# Editing a nanobody against a Silvanigrella DUF4286 protein

The surface covered by this nanobody combines a helical face, the neighbouring β-strands and a short loop, with charged side chains scattered among hydrophobic ones. It belongs to a DUF4286 family protein from Silvanigrella, and the sequence used may represent one domain.

Target sequence: MILYEVTCILKEKKIEEDFVKYMTTKHVKEVFDTGCFFNASFIKTENPLIYRSSYFVKNKELLDNYVSNFAPKLRQDVINKFSEGAIEFQRTVCEVLFHDSI

Starting nanobody (VHH): QVQLQESGGGLVQAGGSLRLSCAASGRTDSIYTMGWFRQAPGTEREFVAAIIWSSGNTYYADSVKGRFTISIDKAKNTVYLQMNSLKPEDTAVYYCAADGIGYSGPSGYYWGQGTQVTVSS

Predicted structure:
Amino acid sequence: MILYEVTCILKEKKIEEDFVKYMTTKHVKEVFDTGCFFNASFIKTENPLIYRSSYFVKNKELLDNYVSNFAPKLRQDVINKFSEGAIEFQRTVCEVLFHDSI
Amino acid sequence: QVQLQESGGGLVQAGGSLRLSCAASGRTDSIYTMGWFRQAPGTEREFVAAIIWSSGNTYYADSVKGRFTISIDKAKNTVYLQMNSLKPEDTAVYYCAADGIGYSGPSGYYWGQGTQVTVSS
């Protein structure tokens, strides 16, 4: 089981409200609706202007399929909405060594 | 940072072949995927092909399946696009793109400057 996580660093406070609205009402759901992930969350960190999208994926094949076939358009949609350079993205891929849920 | 340099574009007749290269330099140790996109005048940039750096698994747009082949040489940090049976509709600027784990940057990709491919009828 893999955790795919995207850290979003906003370069200006003025886009924050629109960014959070876009992510929570549209973008994260579109990522989930690709069928590649079985869980999706959008997270506000304690650091100002830093957010995360966290996605659980069953295996690397599904993640590779997402990154190759879906991510190009979905990433371009964010750039079209907020202009290039307004948001920095950092992507991490983690193996889940322990998982427990309610 | 990752720097990407494309080469191998040019003019070719329909039915012909070209091989594009994209050399990566800088922080290449965290590359996850490399791929090719293309953009014709007046259109949005479209996905062509991608390869997963660790596994060598390949992915293609439907319009190029069976005609184009993506491959890597990890020792040279280079991705190739072999384009066979070229059609006039393949005419575009071809961009190399890289996606990396732990990269921080704009747009979600690092991009090359592009190489022109022109297919005459």
């Amino acid at each position: 089981m893999i955790l795919y996580e995207v850290t979003c660093i906003l370069k200006e406070k003025k886009i924050e409200e629109d960014f959070v609205k876009y992510m929570t009402t549209k973008h994260v759901k579109e990522v989930f609706d690709t069928g590649c992930f079985f869980n999706a969350s959008f997270i506000k960190t304690e650091n100002p202007l830093i957010y995360r999208s966290s996605y659980f994926v069953k295996n690397k094949e599904l993640l590779d399929n997402y990154v190759s076939n879906f991510a190009p358009k979905l990433r371009q949609d964010v750039i079209n909405k907020f202009s290039e350079g307004a948001i920095e993205f950092q992507r991490t891929v983690c193996e889940v060594l322990f998982h427990d849920s309610i | 940072q990752v720097q990407l340099q494309e080469s191998g574009g040019g003019l070719v007749q329909a039915g012909g072949s070209l091989r594009l290269s994209c050399a990566a330099s800088g922080r290449t140790d965290s590359i996850y995927t490399m791929g090719w996109f293309r953009q014709a005048p007046g259109t949005e940039r479209e996905f062509v092909a991608a390869i997963i750096w660790s596994s060598g698994n390949t992915y293609y747009a439907d319009s190029v399946k069976g005609r184009f082949t993506i491959s890597i040489d990890k020792a040279k940090n280079t991705v190739y696009l072999q384009m066979n049976s070229l059609k006039p509709e393949d005419t575009a600027v071809y961009y190399c793109a890289a996606d990396g784990i732990g990269y921080s940057g704009p747009s979600g990709y690092y991009w090359g400057q592009g190489t022109q491919v022109t297919v005459s009828s």

Nothing here was made or assayed, so all structures and binding effects are computed predictions. Residues are numbered sequentially along each chain, without an antibody numbering scheme. Each mutant was built from, and compared with, the best design so far.

## 1. p.Gly105Thr

The CDR3 edit p.Gly105Thr raised predicted affinity. The starting nanobody could not be placed reliably on the target, whereas this mutant docked with the backbone of Thr105 hydrogen-bonded to the backbone of target Phe89, in a β-strand. Threonine is less flexible than glycine and suits extended conformations, so it may have helped the loop line up with that strand. The edit was carried forward.

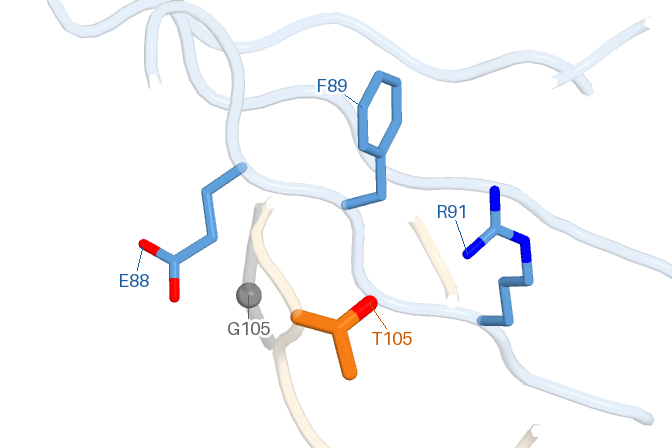
The p.Gly105Thr edit near target Glu88, Phe89 and Arg91, with old side chains in gray, new ones in orange and target residues in blue. Here and below, any dashes link polar atoms that lie close in one sampled model; the discussion ignores those that don't recur across predictions.

## 2. p.Gly100Ile, p.Ile101Phe and p.Thr105Gly

Predicted affinity was lower with p.Gly100Ile, p.Ile101Phe and p.Thr105Gly together. Binder position 100 had no lasting contact before or after, and Phe101 rested against target Val93 as isoleucine had. Gly105 lost the backbone bond to target Phe89. The binder's Tyr32, Ser54 and Ser104 also lost contacts with target Leu63, Lys60 and Glu88, respectively. Undoing the threonine was a plausible cause, though it was not isolated here.

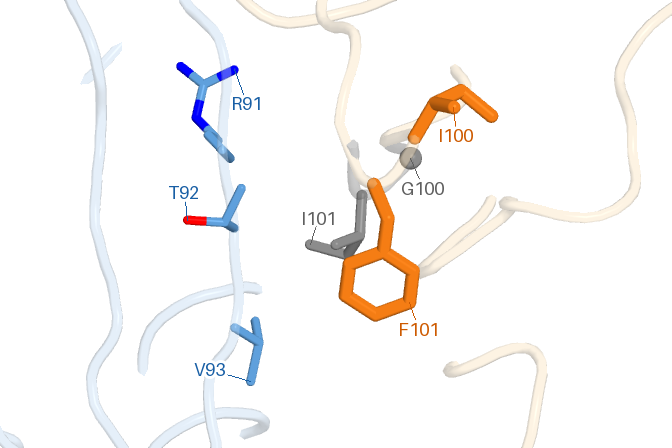
The p.Ile101Phe and p.Gly100Ile edits beside target Arg91, Thr92 and Val93.

## 3. p.Ile101Leu

On its own, p.Ile101Leu left predicted affinity about the same. Leucine kept this CDR3 position against target Val93 and also reached target Arg91, while the binder's Ser54 lost its hydrogen bond to target Lys60. Either aliphatic side chain seemed to suit the spot, and Ile101 stayed for now.

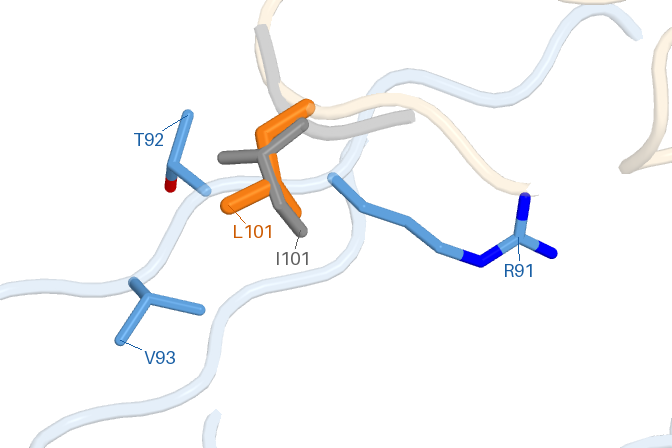
The p.Ile101Leu edit with target Arg91, Thr92 and Val93.

## 4. p.Thr105Ile

With p.Thr105Ile, predicted affinity was much lower. Thr105 had paired with the backbone of target Phe89, but the mutant had no dependable docking position. Both residues are β-branched, so branching alone was apparently insufficient. Threonine's smaller size or its hydroxyl may have mattered in this loop.

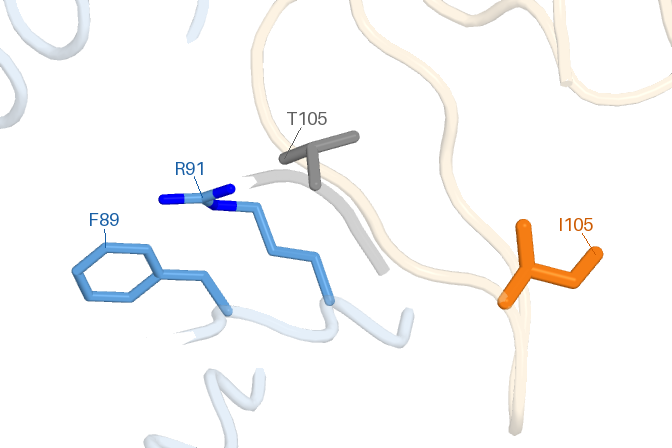
The p.Thr105Ile edit overlaid on the earlier design's pose, near target Phe89 and Arg91.

## 5. p.Tyr59Leu, p.Ile101Pro and p.Tyr109Gly

Combining p.Tyr59Leu, p.Ile101Pro and p.Tyr109Gly lowered predicted affinity sharply. Tyr59 in CDR2 had lain against target Asn65, Ser68 and Asn69, while in CDR3 Ile101 had met target Val93 and Tyr109 target Arg75. The mutant's placement became uncertain. Removing the aromatic rings and constraining the loop with proline could each have contributed.

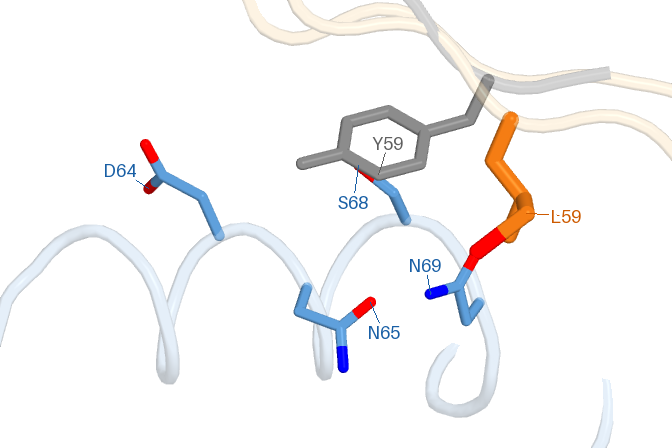
The p.Tyr59Leu edit near target Asp64, Asn65, Ser68 and Asn69.

## 6. p.Asp99Leu

Predicted affinity fell steeply with p.Asp99Leu. Asp99 in CDR3 had formed a salt bridge with target Arg75, and without it no reliable complex emerged. Leucine is roughly similar in shape but cannot pair with a guanidinium group, which suggested that the negative charge helped anchor the loop.

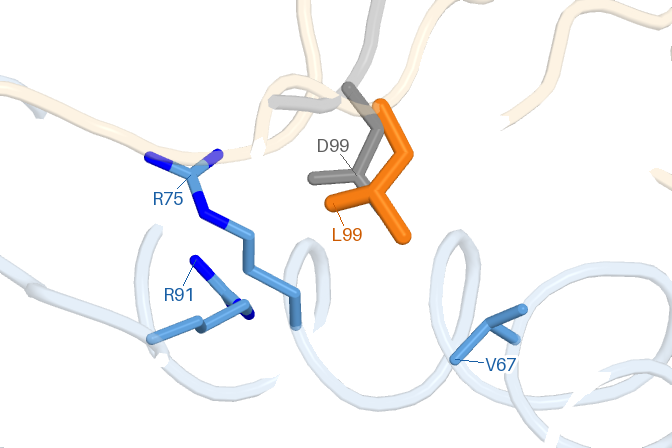
The p.Asp99Leu edit among target Val67, Arg75 and Arg91.

## 7. p.Tyr32Asn, p.Ser54Gly and p.Ser107Thr

The mutant carrying p.Tyr32Asn, p.Ser54Gly and p.Ser107Thr had far lower predicted affinity. Tyr32 in CDR1 had touched target Leu63 and hydrogen-bonded to Asp64, Ser54 in CDR2 had bonded to target Lys60, and Ser107 in CDR3 had sat against target Glu84. No trustworthy binding arrangement remained. The shorter Asn32 might have failed to reach the helix, but the edits could not be judged separately.

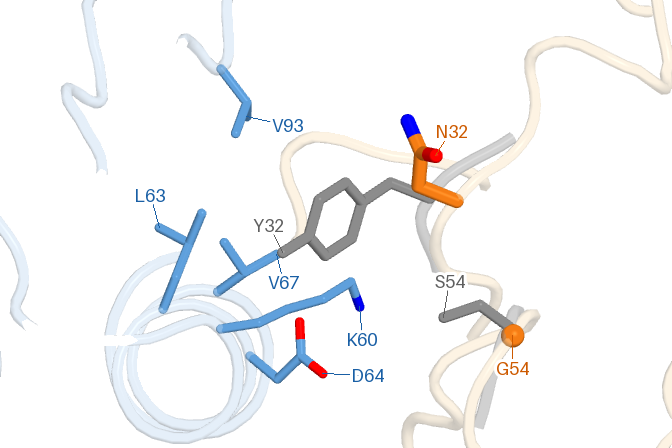
The p.Tyr32Asn and p.Ser54Gly edits superimposed on the earlier pose, with target Lys60, Leu63, Asp64, Val67 and Val93.

## 8. p.Gly108Trp

Introducing p.Gly108Trp made predicted affinity much lower. Gly108 in CDR3 had only grazed target Arg75, Phe89 and Arg91, and the tryptophan mutant could not be docked with any certainty. Sparse contact need not mean spare room: the indole may have been too bulky, or the loop may have needed glycine's backbone freedom.

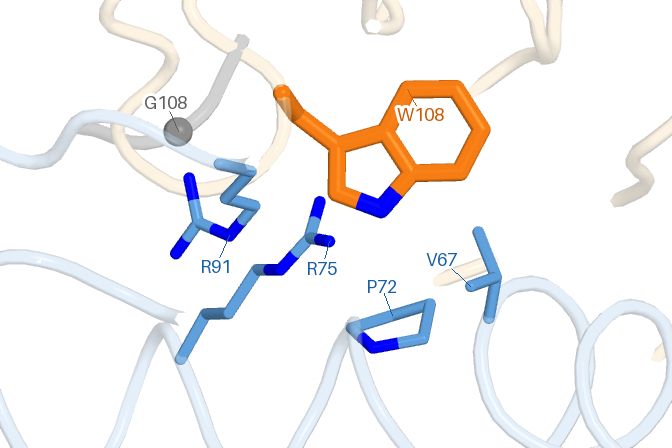
The p.Gly108Trp edit laid over the earlier pose, near target Val67, Pro72, Arg75 and Arg91.

## 9. p.Asp99Ile

A large drop in predicted affinity followed p.Asp99Ile. As with leucine, the acid that had paired with target Arg75 was gone, and the binding position was unresolved. The same result from differently branched hydrophobic residues strengthened the inference that this site needed aspartate's polar, charged end.

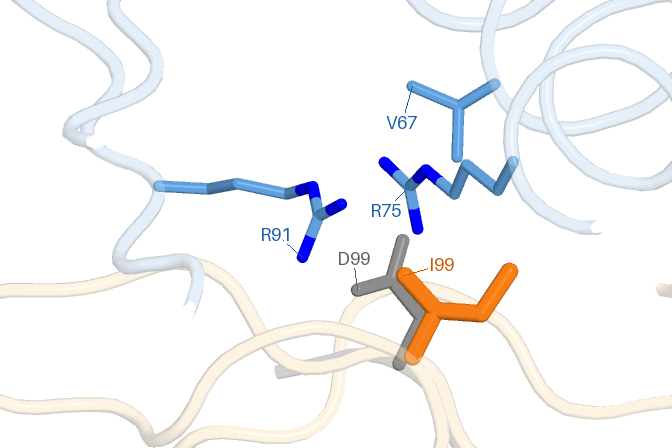
The p.Asp99Ile edit with target Val67, Arg75 and Arg91.

## 10. p.Ser54Val, p.Ser104Pro and p.Thr105Ile

Together, p.Ser54Val, p.Ser104Pro and p.Thr105Ile gave lower predicted affinity. Val54 lost serine's bond to target Lys60. Pro104 exchanged a hydrogen bond to target Glu88 for packing against Ile9, Glu88 and Gln90. Ile105 kept the backbone bond to target Phe89, and the binder's Ser107 gained bonds to the backbones of target Gly85 and Ile87.

Isoleucine could therefore hold the strand pairing in this setting, perhaps helped by the adjacent proline. The new contacts apparently did not make up for the hydroxyl groups removed.

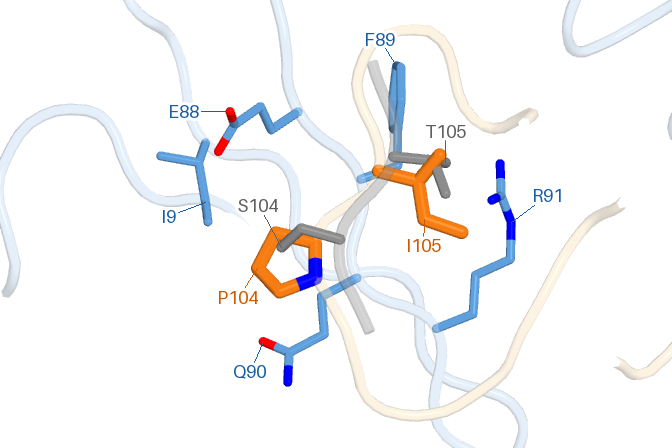
The p.Ser104Pro and p.Thr105Ile edits alongside target Ile9, Glu88, Phe89, Gln90 and Arg91.

## 11. p.Ile52Phe

Predicted affinity was much higher with p.Ile52Phe in CDR2. Isoleucine had touched only target Asp64, while the phenyl ring spread across Asp64, Val67 and Ser68, probably covering the helix more fully. The binder's Asp99 also gained a salt bridge to target Arg91, suggesting a slight repositioning of the nanobody.

The gain came although binder Tyr32, Ser54 and Tyr59 lost contacts with target Leu63, Lys60 and Asn69, respectively. Phe52 joined Thr105 in the best design so far.

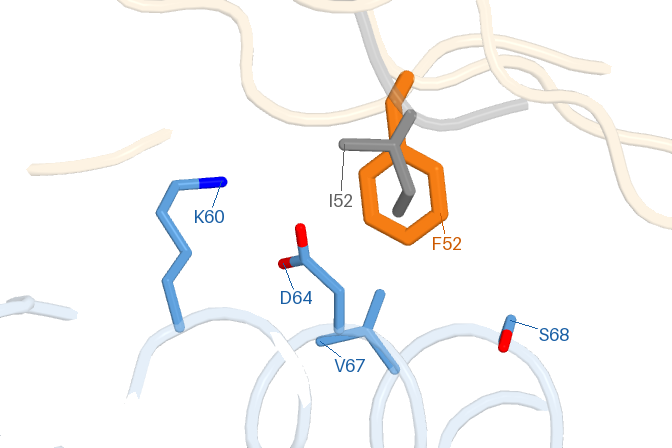
The p.Ile52Phe edit near target Lys60, Asp64, Val67 and Ser68.

## 12. p.Ser104Arg, p.Thr105Gly and p.Ser107Asn

The CDR3 edits p.Ser104Arg, p.Thr105Gly and p.Ser107Asn lowered predicted affinity greatly. Arg104 replaced serine's hydrogen bond to target Glu88 with a salt bridge and touched Ile9, but came close to the target's positive Lys11. Gly105 kept the backbone pairing with target Phe89 while losing the additional bond that threonine had made to that backbone.

Asn107 left target Glu84 for Ile79 and a backbone bond to Arg91, and the binder's Ile101 lost touch with target Arg91. Charge repulsion or a looser loop could have been responsible.

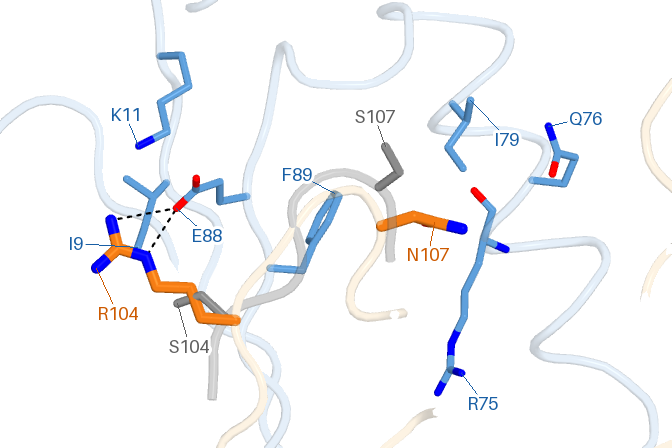
The p.Ser107Asn and p.Ser104Arg edits with target Ile9, Lys11, Arg75, Gln76, Ile79, Glu88 and Phe89.

## 13. p.Ser107Asn

Predicted affinity hardly moved with p.Ser107Asn alone. Asparagine preserved serine's packing and hydrogen bond with target Glu84, and added contact with target Ile79 and a bond to the Gly85 backbone. These extras brought no clear benefit, so Ser107 stayed. This edit by itself was thus unlikely to explain the preceding loss.

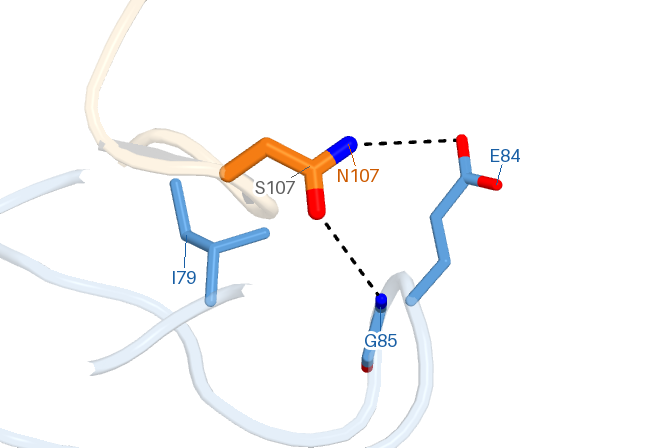
The p.Ser107Asn edit beside target Ile79, Glu84 and Gly85.

## 14. p.Tyr32His, p.Thr105Ser and p.Tyr109Leu

With p.Tyr32His, p.Thr105Ser and p.Tyr109Leu, predicted affinity was far lower. Tyr32 had hydrogen-bonded to target Lys60 and Asp64, Thr105 to the backbone of target Phe89, and Tyr109 to target Arg75, against which it also lay. The mutant had no well-defined position on the target. Each swap preserved some chemistry but gave up reach, branching or a hydroxyl, and their separate costs remained unknown.

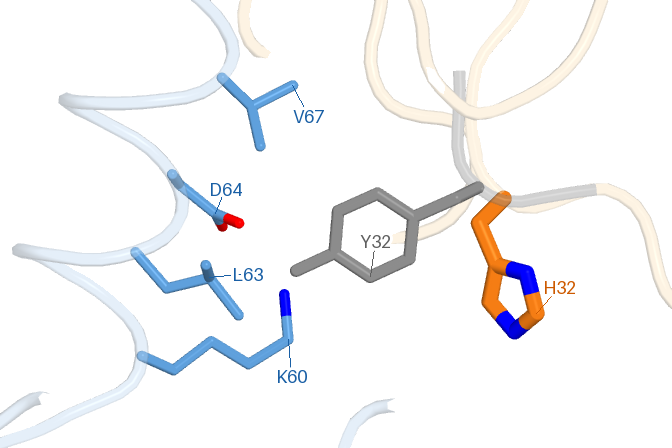
The p.Tyr32His edit placed on the earlier pose, with target Lys60, Leu63, Asp64 and Val67.

## 15. p.Gly100Ile, p.Ile101Leu and p.Ser104Arg

The combination of p.Gly100Ile, p.Ile101Leu and p.Ser104Arg had higher predicted affinity. Gly100 had brushed target Arg91, whereas Ile100 made no persistent contact. Leu101 met target Arg91 and Val93, just as isoleucine had. Arg104 traded serine's hydrogen bond for a salt bridge with target Glu88 and lay against Ile9, this time with Thr105 beside it and no close approach to target Lys11.

The salt bridge was an attractive explanation, although Ile100 might also have stiffened CDR3, and neither edit was tried alone. All three were carried forward.

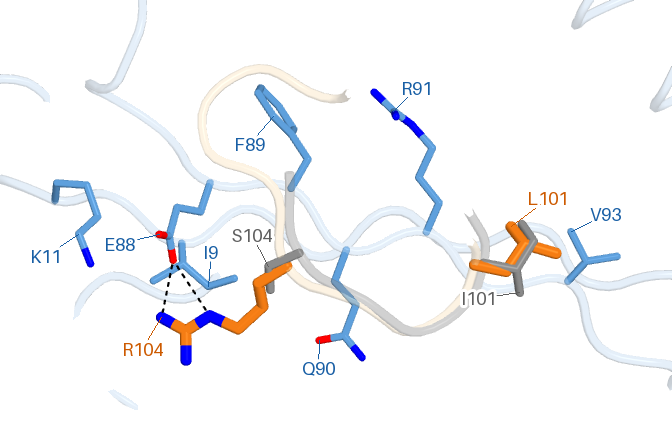
The p.Ser104Arg and p.Ile101Leu edits with target Ile9, Lys11, Glu88, Phe89, Gln90, Arg91 and Val93.

## 16. p.Ser54Arg, p.Tyr59Ser and p.Thr105Gly

Predicted affinity dropped a long way with p.Ser54Arg, p.Tyr59Ser and p.Thr105Gly. Binder position 54 had no consistent partner either way. Ser59 stayed against target Ser68 and added a bond to its backbone, while Gly105 still paired with target Phe89.

Elsewhere, the binder's Asp99 and Leu101 both lost target Arg91, and Ser107 gained a backbone bond to that arginine but no longer nestled against target Glu84. This suggested that CDR3 had shifted, possibly because of Gly105, though the CDR2 edits could have contributed.

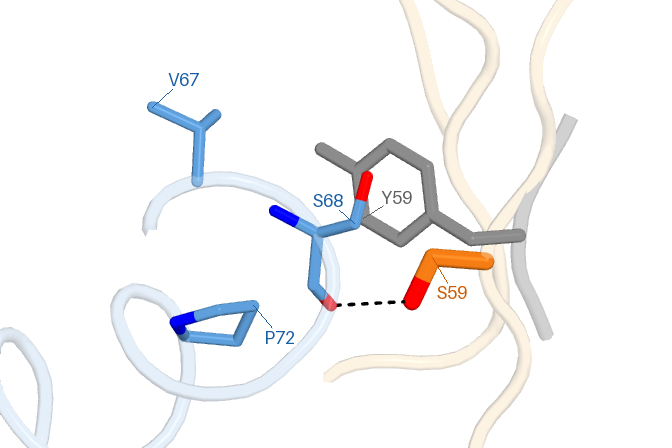
The p.Tyr59Ser edit near target Val67, Ser68 and Pro72.

## 17. p.Ser107Asn

Repeated on the updated design, p.Ser107Asn again left predicted affinity essentially unchanged. Asparagine remained against target Glu84 but hydrogen-bonded to the target's Gly85 backbone instead. Trading one polar contact for another seemed an even exchange, and serine was retained.

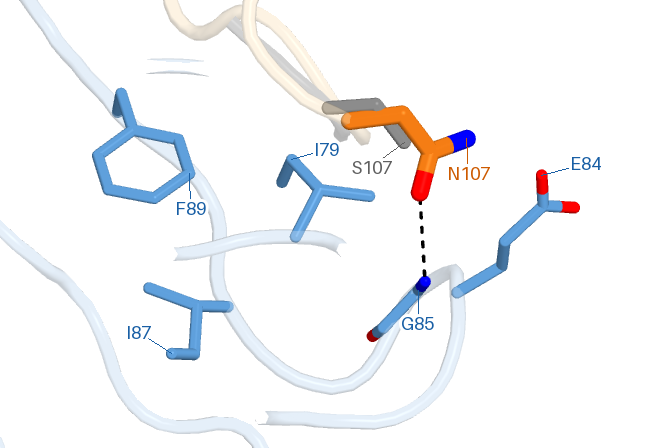
The p.Ser107Asn edit with target Ile79, Glu84, Gly85, Ile87 and Phe89.

## 18. p.Ser107Glu

Predicted affinity was lower with p.Ser107Glu. Glutamate touched target Ile79 and Glu84 and bonded to the backbones of Gly85 and Ile87. However, it replaced serine's hydrogen bond to target Glu84 with a nearby negative charge. Since neutral asparagine had been tolerated, repulsion was the likeliest explanation. Ser107 stayed.

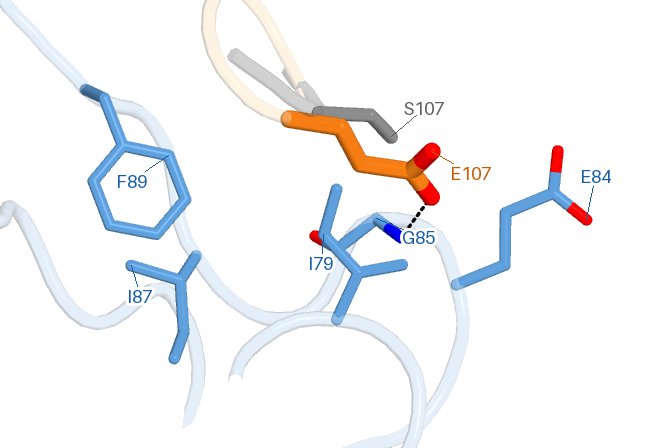
The p.Ser107Glu edit with target Ile79, Glu84, Gly85, Ile87 and Phe89.

## What this target wants from a binder

The best design overall was mutant 15, carrying p.Ile52Phe, p.Gly100Ile, p.Ile101Leu, p.Ser104Arg and p.Gly105Thr. Its predicted affinity was far higher than that of the starting nanobody, and its interface was modelled with confidence.

Final sequence: QVQLQESGGGLVQAGGSLRLSCAASGRTDSIYTMGWFRQAPGTEREFVAAIFWSSGNTYYADSVKGRFTISIDKAKNTVYLQMNSLKPEDTAVYYCAADILGYRTPSGYYWGQGTQVTVSS

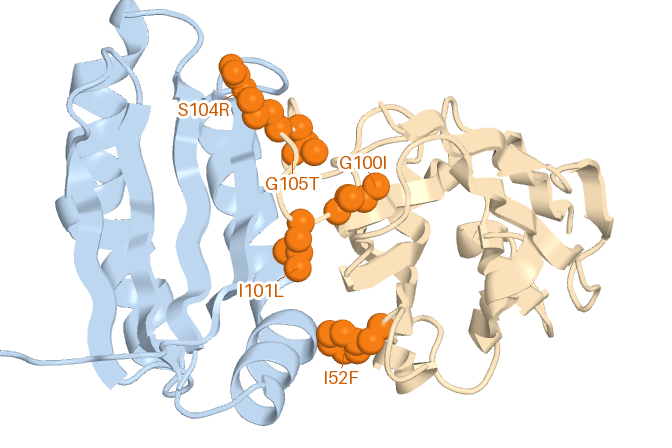
The final complex, with the target in pale blue, the binder in pale orange and side chains that differ from the start as orange spheres.

Along the target's strand, the predictions favored a CDR3 that paired backbone to backbone, through Gly102 with target Arg91 and Thr105 with target Phe89. Threonine was the best-supported residue at binder position 105. Asp99 supplied an acid for target Arg75 and Arg91, flanked across the loop by Gly108, bonded to Arg91, and Tyr109, set against Arg75. Binder position 101 accepted leucine or isoleucine over target Val93, and 107 accepted neutral, polar serine or asparagine beside target Glu84. Arg104 complemented target Glu88, though its benefit, like that of Ile100, was seen only in combination.

On the helical face, the predictions favored aromatic coverage, most clearly from Phe52 over target Asp64, Val67 and Ser68. The binder's Tyr32 bonded to target Asp64, and its Tyr59 rested on target Ser68. Unedited framework residues completed the interface, with Glu44 meeting target Asn80, Arg45 pairing with target Glu84 and Phe47 lying on target Pro72.

The predictions argued against hydrophobic replacements for Asp99, bulk at binder position 108, an acid at 107, and glycine or isoleucine at 105. Replacing the contacting tyrosines also looked risky, although that evidence came only from combined edits.